# Remodelling a predicted minibinder interface on a Streptomyces UTRA domain

## The target surface and the starting design

The binder covers an exposed strand of the target running from R77 to V82, in which the charged R77, D78 and E79 give way to the apolar I80, A81 and V82. Beside it lie V101, A102 and H104 on a neighbouring strand, the P100 loop, and a further edge near L123 and H128. The target is a UTRA domain-containing protein from Streptomyces; such domains commonly sense small molecules in bacterial transcription regulators.

Target sequence: MSIVEPPAHVRDALALPDDGLAVARKRIRYIDNRPYALADSCFPQQLVAGTLLMEPRDVAAPGGVLASVGLIQTKYRDEIAVRMPTRHEAELLALPAATPVAEHTRTGYDADGNPLRCMVTILPGDRHKILYEVDTD

The binder is a 92-residue minibinder. Its strand 3 pairs with the exposed target strand through backbone hydrogen bonds from V30 and I32, while helix 1 lays L41, V48, L49, V52 and I56 across the apolar surface.

Starting binder sequence: GKGTIEVISYENGKEYRIRAEFEDVPMDLVVIAPEPISEELRAEMRDVLLAVIYLILYDKYKEGKITKEELDSMIEFFEEAVDKLIELAKEQ

The two are predicted to dock like this:
Amino acid sequence: MSIVEPPAHVRDALALPDDGLAVARKRIRYIDNRPYALADSCFPQQLVAGTLLMEPRDVAAPGGVLASVGLIQTKYRDEIAVRMPTRHEAELLALPAATPVAEHTRTGYDADGNPLRCMVTILPGDRHKILYEVDTD
Amino acid sequence: GKGTIEVISYENGKEYRIRAEFEDVPMDLVVIAPEPISEELRAEMRDVLLAVIYLILYDKYKEGKITKEELDSMIEFFEEAVDKLIELAKEQ
């Protein structure tokens, strides 16, 4: 986890001031040792300073790391931007030329409407087999 | 369930909002597509959008927030909503 200046749309989603910082956890998600998504979870720095979220390893608790510090997400907003990947995204995901992506932004809120977490996932249009493996029987 | 599709135009793209309420489980999904949308991107938009939507709905199902029957109903609704959204995007 690291302290970062968040991208503009993450800053807006978290209602951070122009000079506000976030704690970010960036991951490449894999299926069968192939990259299939980039995930970047951001938290307002002021909200999580001095918590378990600043530790280098994941907390395996129900409700995730936010619940472990008493921060409960009760509402979500999901945004999907359909666009072409950046050069960096294409390299990290080993994308063929002209492969579009979904930029999925999920913002979690507490009961009062305060944003607690913003997760941005870059998912290529040609690699989302996880949905076809869902067992709904 | 009940649902609506709202279209809000922005300077560098359009925002399409799919709102739905299923058994007291509201869902507010915003789709942002830059303009102009190439024919190649438009042809793939359905799969890209549904992949994310299925992931969201499956998470609700695995969390116990919706039943299997509600999941199936929501999938049908959102497949129709995405098809309508793509038709709206063609009218630019």

Every structure and every outcome described here was computed, not measured. The starting design served as the first reference.

## The strand 3 edge and the end of helix 1

Trial 1 tested P34E, in the loop after strand 3. The mutant was a poorer predicted binder, and the reference was kept. P34 had made only a slight contact with target V82, and the model gave no reliable placement for E34. A charged side chain probably gains little beside an apolar valine.

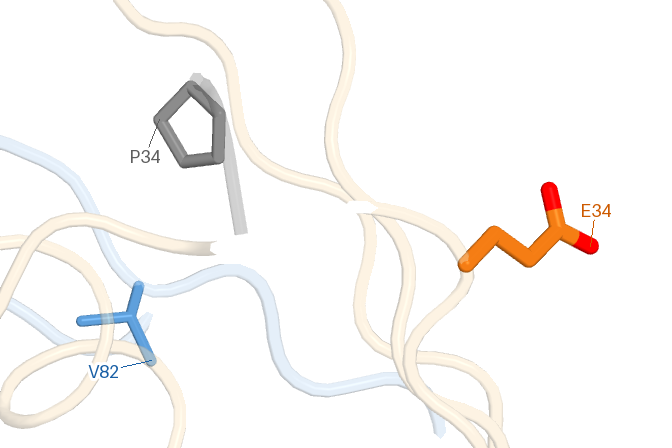
P34E near target V82, with the variant laid onto the earlier design's pose; the old side chain is gray, the new one orange and the target's residues blue. Dashes in these pictures mark polar contacts in a single prediction; the text counts only contacts that most of the models share.

Trial 2 tested L29W, in strand 3. It came out behind in the prediction and was not carried forward. L29 had rested against target D78 and I80; where W29 would sit could not be modelled with confidence. The broad indole may not suit the space that leucine filled.

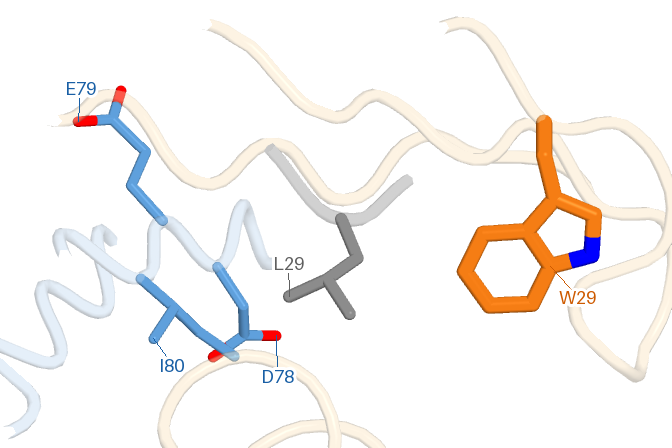
L29W near target D78, E79 and I80, with the variant laid onto the earlier design's pose.

Trial 3 tested I56M, towards the far end of helix 1. This mutation was predicted to impair binding, so the reference stood. I56 had packed against target D78 and H104, but the position of M56 remained uncertain. Methionine is also apolar, so the difference may lie in trading a compact, branched side chain for a longer, more flexible one.

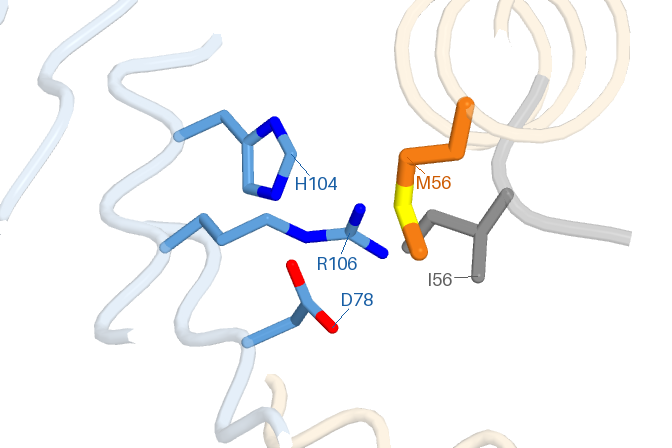
I56M near target D78, H104 and R106.

## Helix 1 over the P100 and V101 surface

Trial 4 tested V48L, in the middle of helix 1. The mutant was a better predicted binder and became the new reference. V48 had touched target V82, V101 and A102; L48 kept the last two and reached P100 and G125, while the binder's M45 took up contact with V82. The larger leucine probably covers more of this apolar patch.

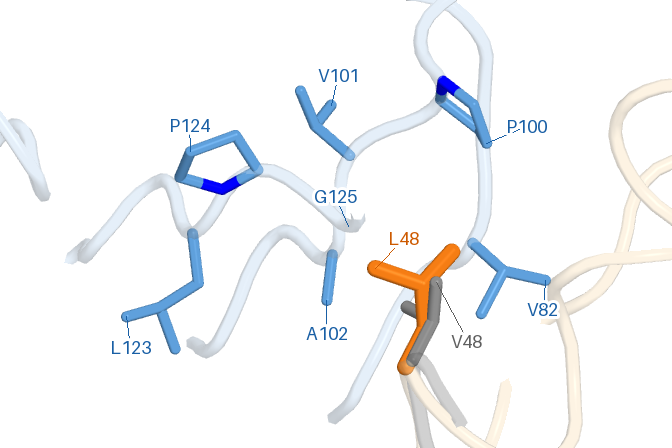
V48L near target V82, P100, V101, A102, L123, P124 and G125.

Trial 5 returned to P34E, now alongside L48. The modelled interaction became much weaker, and the mutation was rejected. P34 still made only a slight contact with target V82, and E34 again lacked a dependable placement. The mismatch between charge and an apolar neighbour remains a plausible reason, though so small a contact hardly accounts for so large a loss.

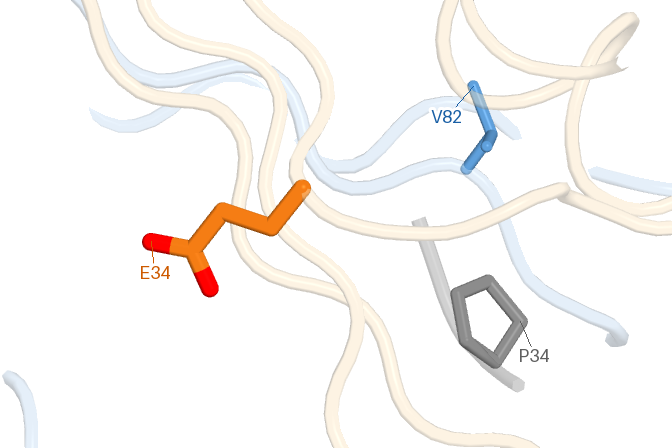
P34E near target V82 in the newer reference, with the variant laid onto the earlier design's pose.

Trial 6 combined L41G + L48K, both in helix 1. The pair was a far poorer predicted binder, leaving the reference unchanged. L41 had packed on target V82 and R83, and L48 on P100, V101, A102 and G125; neither replacement could be placed confidently. Together they removed one apolar side chain and put a positive charge in place of another, which probably suits this surface badly, but their effects cannot be separated.

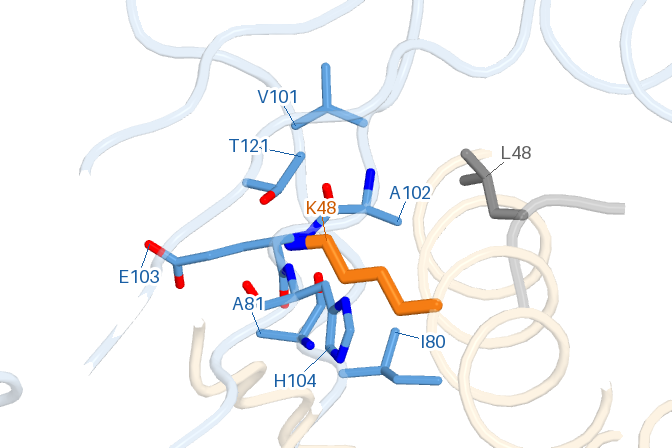
L48K near target I80, A81, V101, A102, E103, H104 and T121, with the variant laid onto the earlier design's pose.

Trial 7 combined I32S + E44S, in strand 3 and helix 1. Predicted binding was severely impaired, and neither mutation was retained. I32 had made backbone hydrogen bonds with target I80 and V82 and set its side chain against A81, while E44 had lain against P100. The model left both serines unresolved. Losing the apolar bulk of I32 may have contributed, but the trial does not show which mutation did the damage.

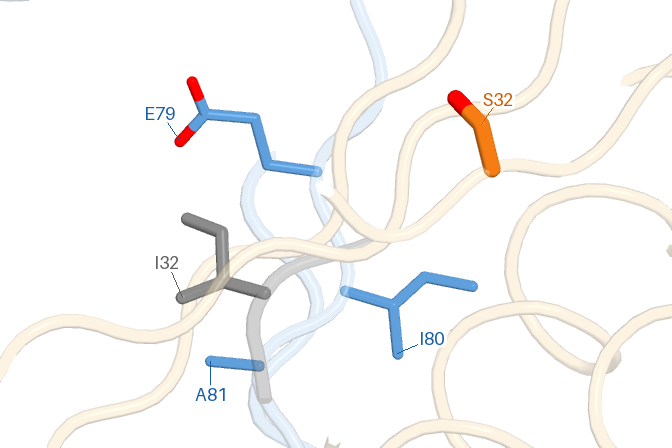
I32S near target E79, I80 and A81, with the variant laid onto the earlier design's pose.

Trial 8 tested M45N, one helical turn before L48. It fell far behind in the prediction, and M45 was kept. That methionine had packed on target V82; N45 had no trustworthy modelled position. A polar amide is probably a poor substitute for a long apolar side chain beside valine.

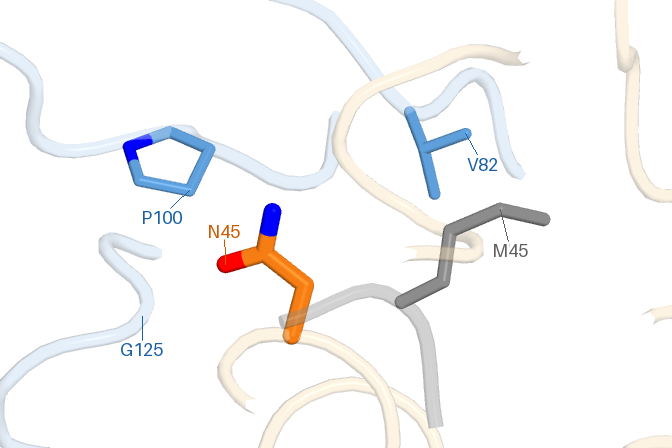
M45N near target V82, P100 and G125, with the variant laid onto the earlier design's pose.

Trial 9 tested L48H. The mutant was a poorer predicted binder, so L48 remained in the reference. The leucine had covered target P100, V101, A102 and G125, whereas contacts for H48 could not be assigned reliably. Histidine's more polar ring probably fits this largely apolar patch less well.

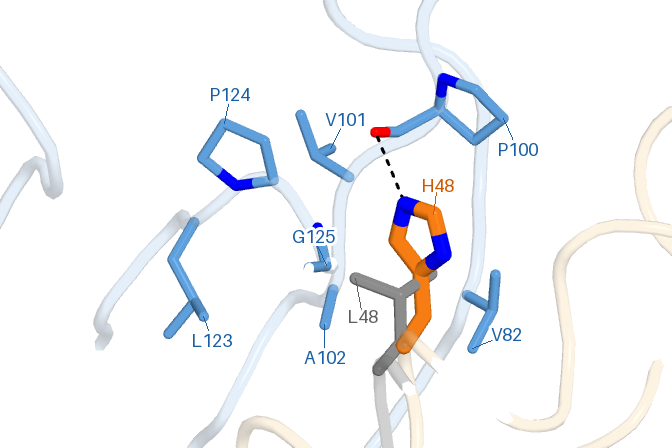
L48H near target V82, P100, V101, A102, L123, P124 and G125.

## From strand 3 to the far end of helix 1

Trial 10 tested L29M. The modelled interaction grew weaker, and the mutation was dropped. L29 had been packed on target D78 and I80, with no confident placement for its replacement. Methionine is apolar and close to leucine in size, so neither polarity nor bulk explains this result well; together with L29W, it suggests that leucine's particular shape matters here.

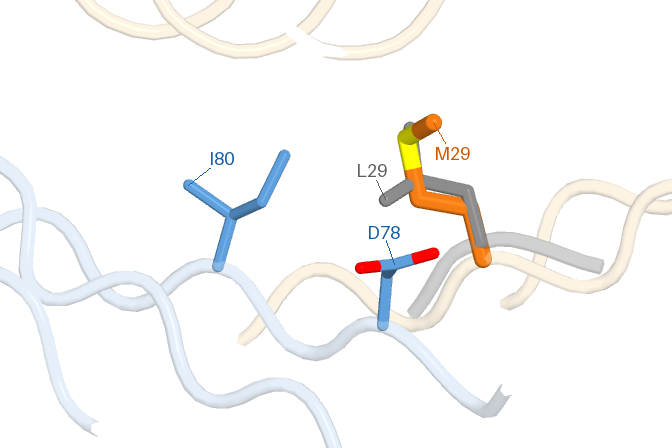
L29M near target D78 and I80.

Trial 11 tested Y58W, near the end of helix 1. The prediction was essentially unchanged, and the reference kept its tyrosine. Y58 had packed on target T136, while W58 held no steady contact with the target. That contact probably contributed little to the predicted interaction.

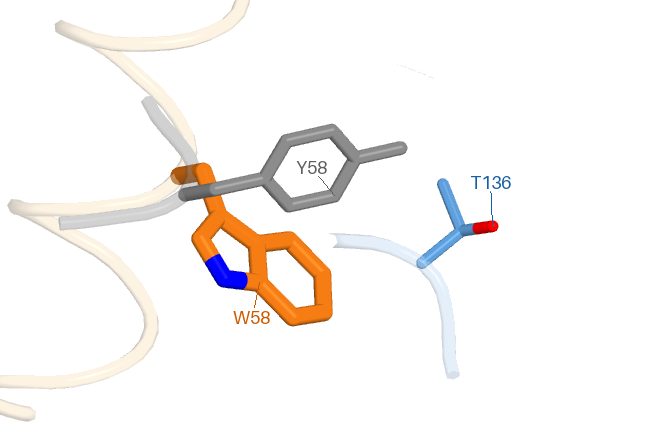
Y58W near target T136.

Trial 12 tested L48T. It was a far poorer predicted binder and was not adopted. The contacts at stake were again target P100, V101, A102 and G125, and T48 could not be positioned with confidence. Threonine is smaller than leucine and carries a hydroxyl group, so it probably covers the apolar patch less well.

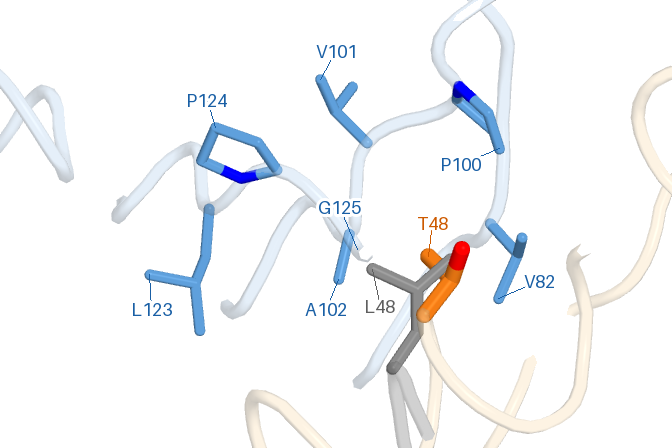
L48T near target V82, P100, V101, A102, L123, P124 and G125.

## Strand 2, the loop and the middle of helix 1

Trial 13 tested R17N, in strand 2. The mutation was predicted to impair binding greatly, and R17 was retained. This arginine had sat close to target R77, a pairing of like charges, and N17 had no dependable placement. Removing a positive charge there might have been expected to help, so the known contacts do not explain the loss.

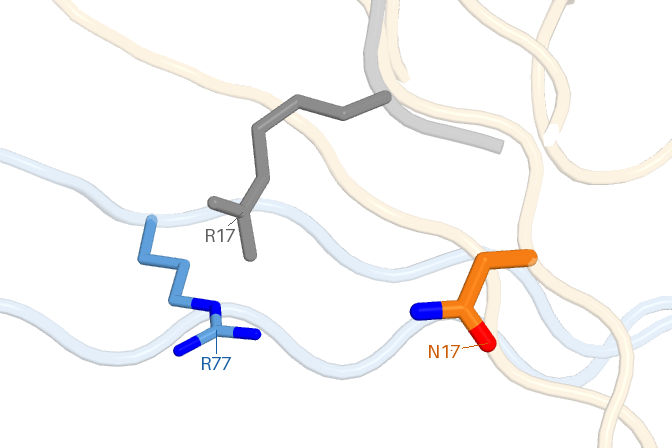
R17N near target R77, with the variant laid onto the earlier design's pose.

Trial 14 combined P34V + L49W, in the loop and helix 1. The double mutant came out far behind in the prediction, and the reference was unchanged. P34 had only a slight contact with target V82, whereas L49 packed on I80 and V82; both new side chains lacked reliable positions. Tryptophan's bulk may be hard to fit at position 49, but the two effects were not isolated.

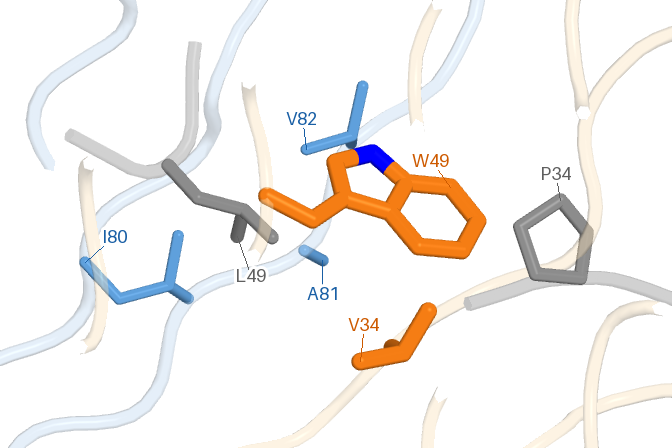
P34V + L49W near target I80, A81 and V82.

Trial 15 combined A33I + A51S, in the loop and helix 1. The pair was a far better predicted binder and became the new reference. A51 had made a slight contact with target H128; the S51 side chain formed a hydrogen bond to the backbone of H128. I33 touched V82 as lightly as A33 had. Elsewhere, D28 gained a backbone hydrogen bond with D78 and M45 reached R83 and P100, while L41 lost V82 and R83 and Y58 lost T136. The new polar bond may have helped, but no trial separated the two mutations.

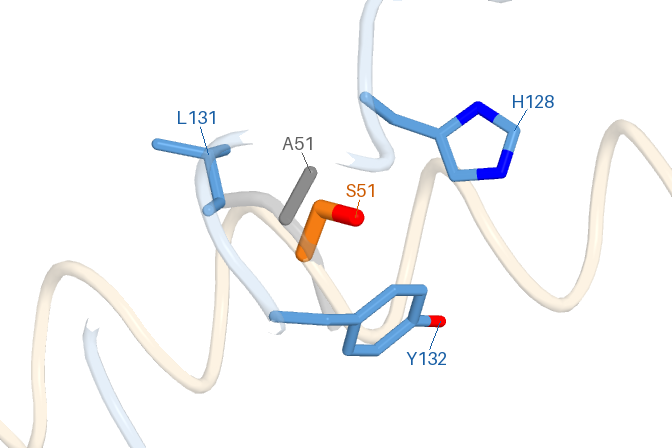
A51S near target H128, L131 and Y132.

## Strand 1, helix 2 and the rim of helix 1

Trial 16 tested S9V, in strand 1. Predicted binding became much weaker, and S9 was kept. Neither side chain made a steady contact with the target. D28 gained a salt bridge with target K75 and a backbone hydrogen bond with Y76, and P34 packed on V82, but V52 lost H104 and R17 moved away from R77. These mixed changes do not explain the size of the loss.

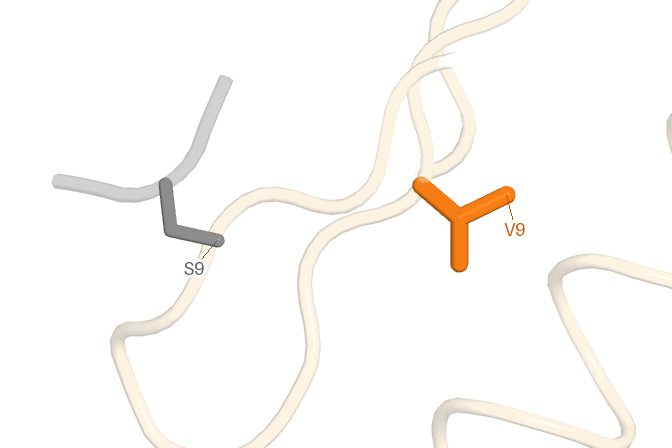
S9V, with the old binder laid onto the new pose and no target residue close enough to be drawn.

Trial 17 tested L85G, in helix 2. The mutant was a better predicted binder and replaced the reference. Position 85 touched no target residue before or after, yet the binder's pose shifted. R17 left the like-charged R77 and formed a salt bridge with target E79. D28 packed on E79 despite their like charges, while L29 lost its contact with D78 and V30 its backbone hydrogen bond there. The new R17 pairing may have helped, but how a distant glycine brought it about is unclear.

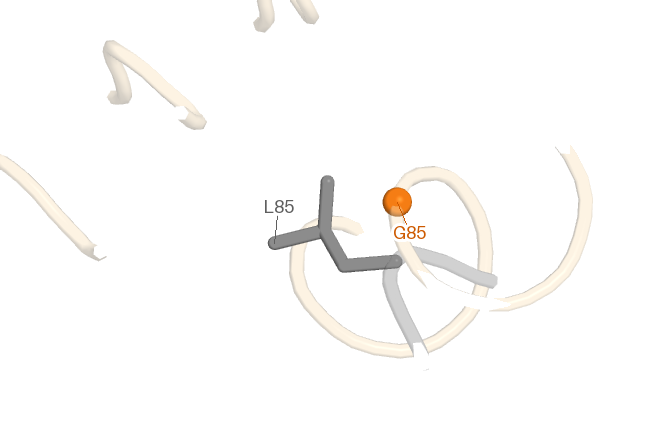
L85G, with no target residue close enough to be drawn.

Trial 18 combined E44M + Y58D, both in helix 1. The pair came out behind in the prediction, and the reference was retained. E44 had lightly touched target A98 and P100; M44 packed on P100, while position 58 made no steady contact either way. K60 gained a salt bridge with D78, and S51 exchanged its bond to the backbone of I130 for one to H128. R17 lost its salt bridge with E79, and V30 its packing there. Losing that charge pairing may have outweighed the gains, though neither mutation can be blamed alone.

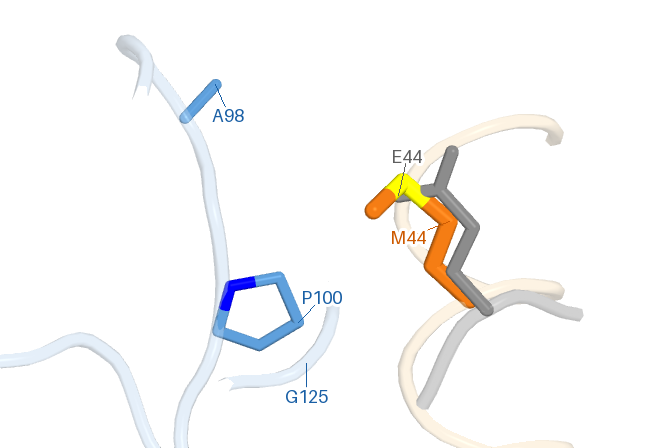
E44M near target A98, P100 and G125.

## The final interface and what this target favors

The best predicted design was the reference from trial 17, carrying V48L + A33I + A51S + L85G. It was a far better predicted binder than the starting design, with a confidently modelled interface.

Final binder sequence: GKGTIEVISYENGKEYRIRAEFEDVPMDLVVIIPEPISEELRAEMRDLLLSVIYLILYDKYKEGKITKEELDSMIEFFEEAVDKGIELAKEQ

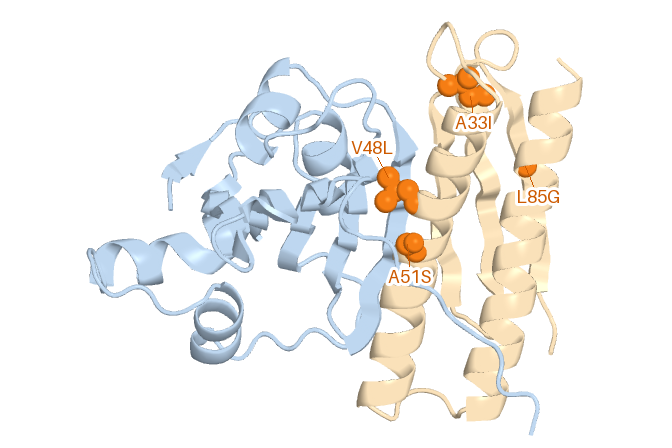
The whole final complex, with the target pale blue, the binder pale orange and the side chains that differ from the start shown as orange spheres.

The predictions favor a strand that pairs with the target's exposed strand through the backbones of D28, V30 and I32. Within it, position 29 favored leucine over both tryptophan and methionine. Across the patch formed by V82, P100, V101, A102 and G125, helix 1 needs apolar side chains: leucine at 48 outperformed valine, histidine and threonine, and methionine at 45 outperformed asparagine. Isoleucine was preferred to methionine at 56, so apolar character alone is not enough.

Polar groups appear useful where they find a partner. In the final model, S51 bonds to the backbone of I130, R17 pairs with E79 and D28 with R77. The benefit of S51 remains tied to A33I, however, and R17 was already favored over asparagine before it had that partner.

The predictions advise against glutamate at 34 and against polar replacements at 45 and 48. Doubt remains over L41G, I32S, E44S, P34V and L49W, which were tried only in losing pairs. Finally, S9 and L85 show that positions without target contacts can still shift the prediction, for reasons the interface does not reveal.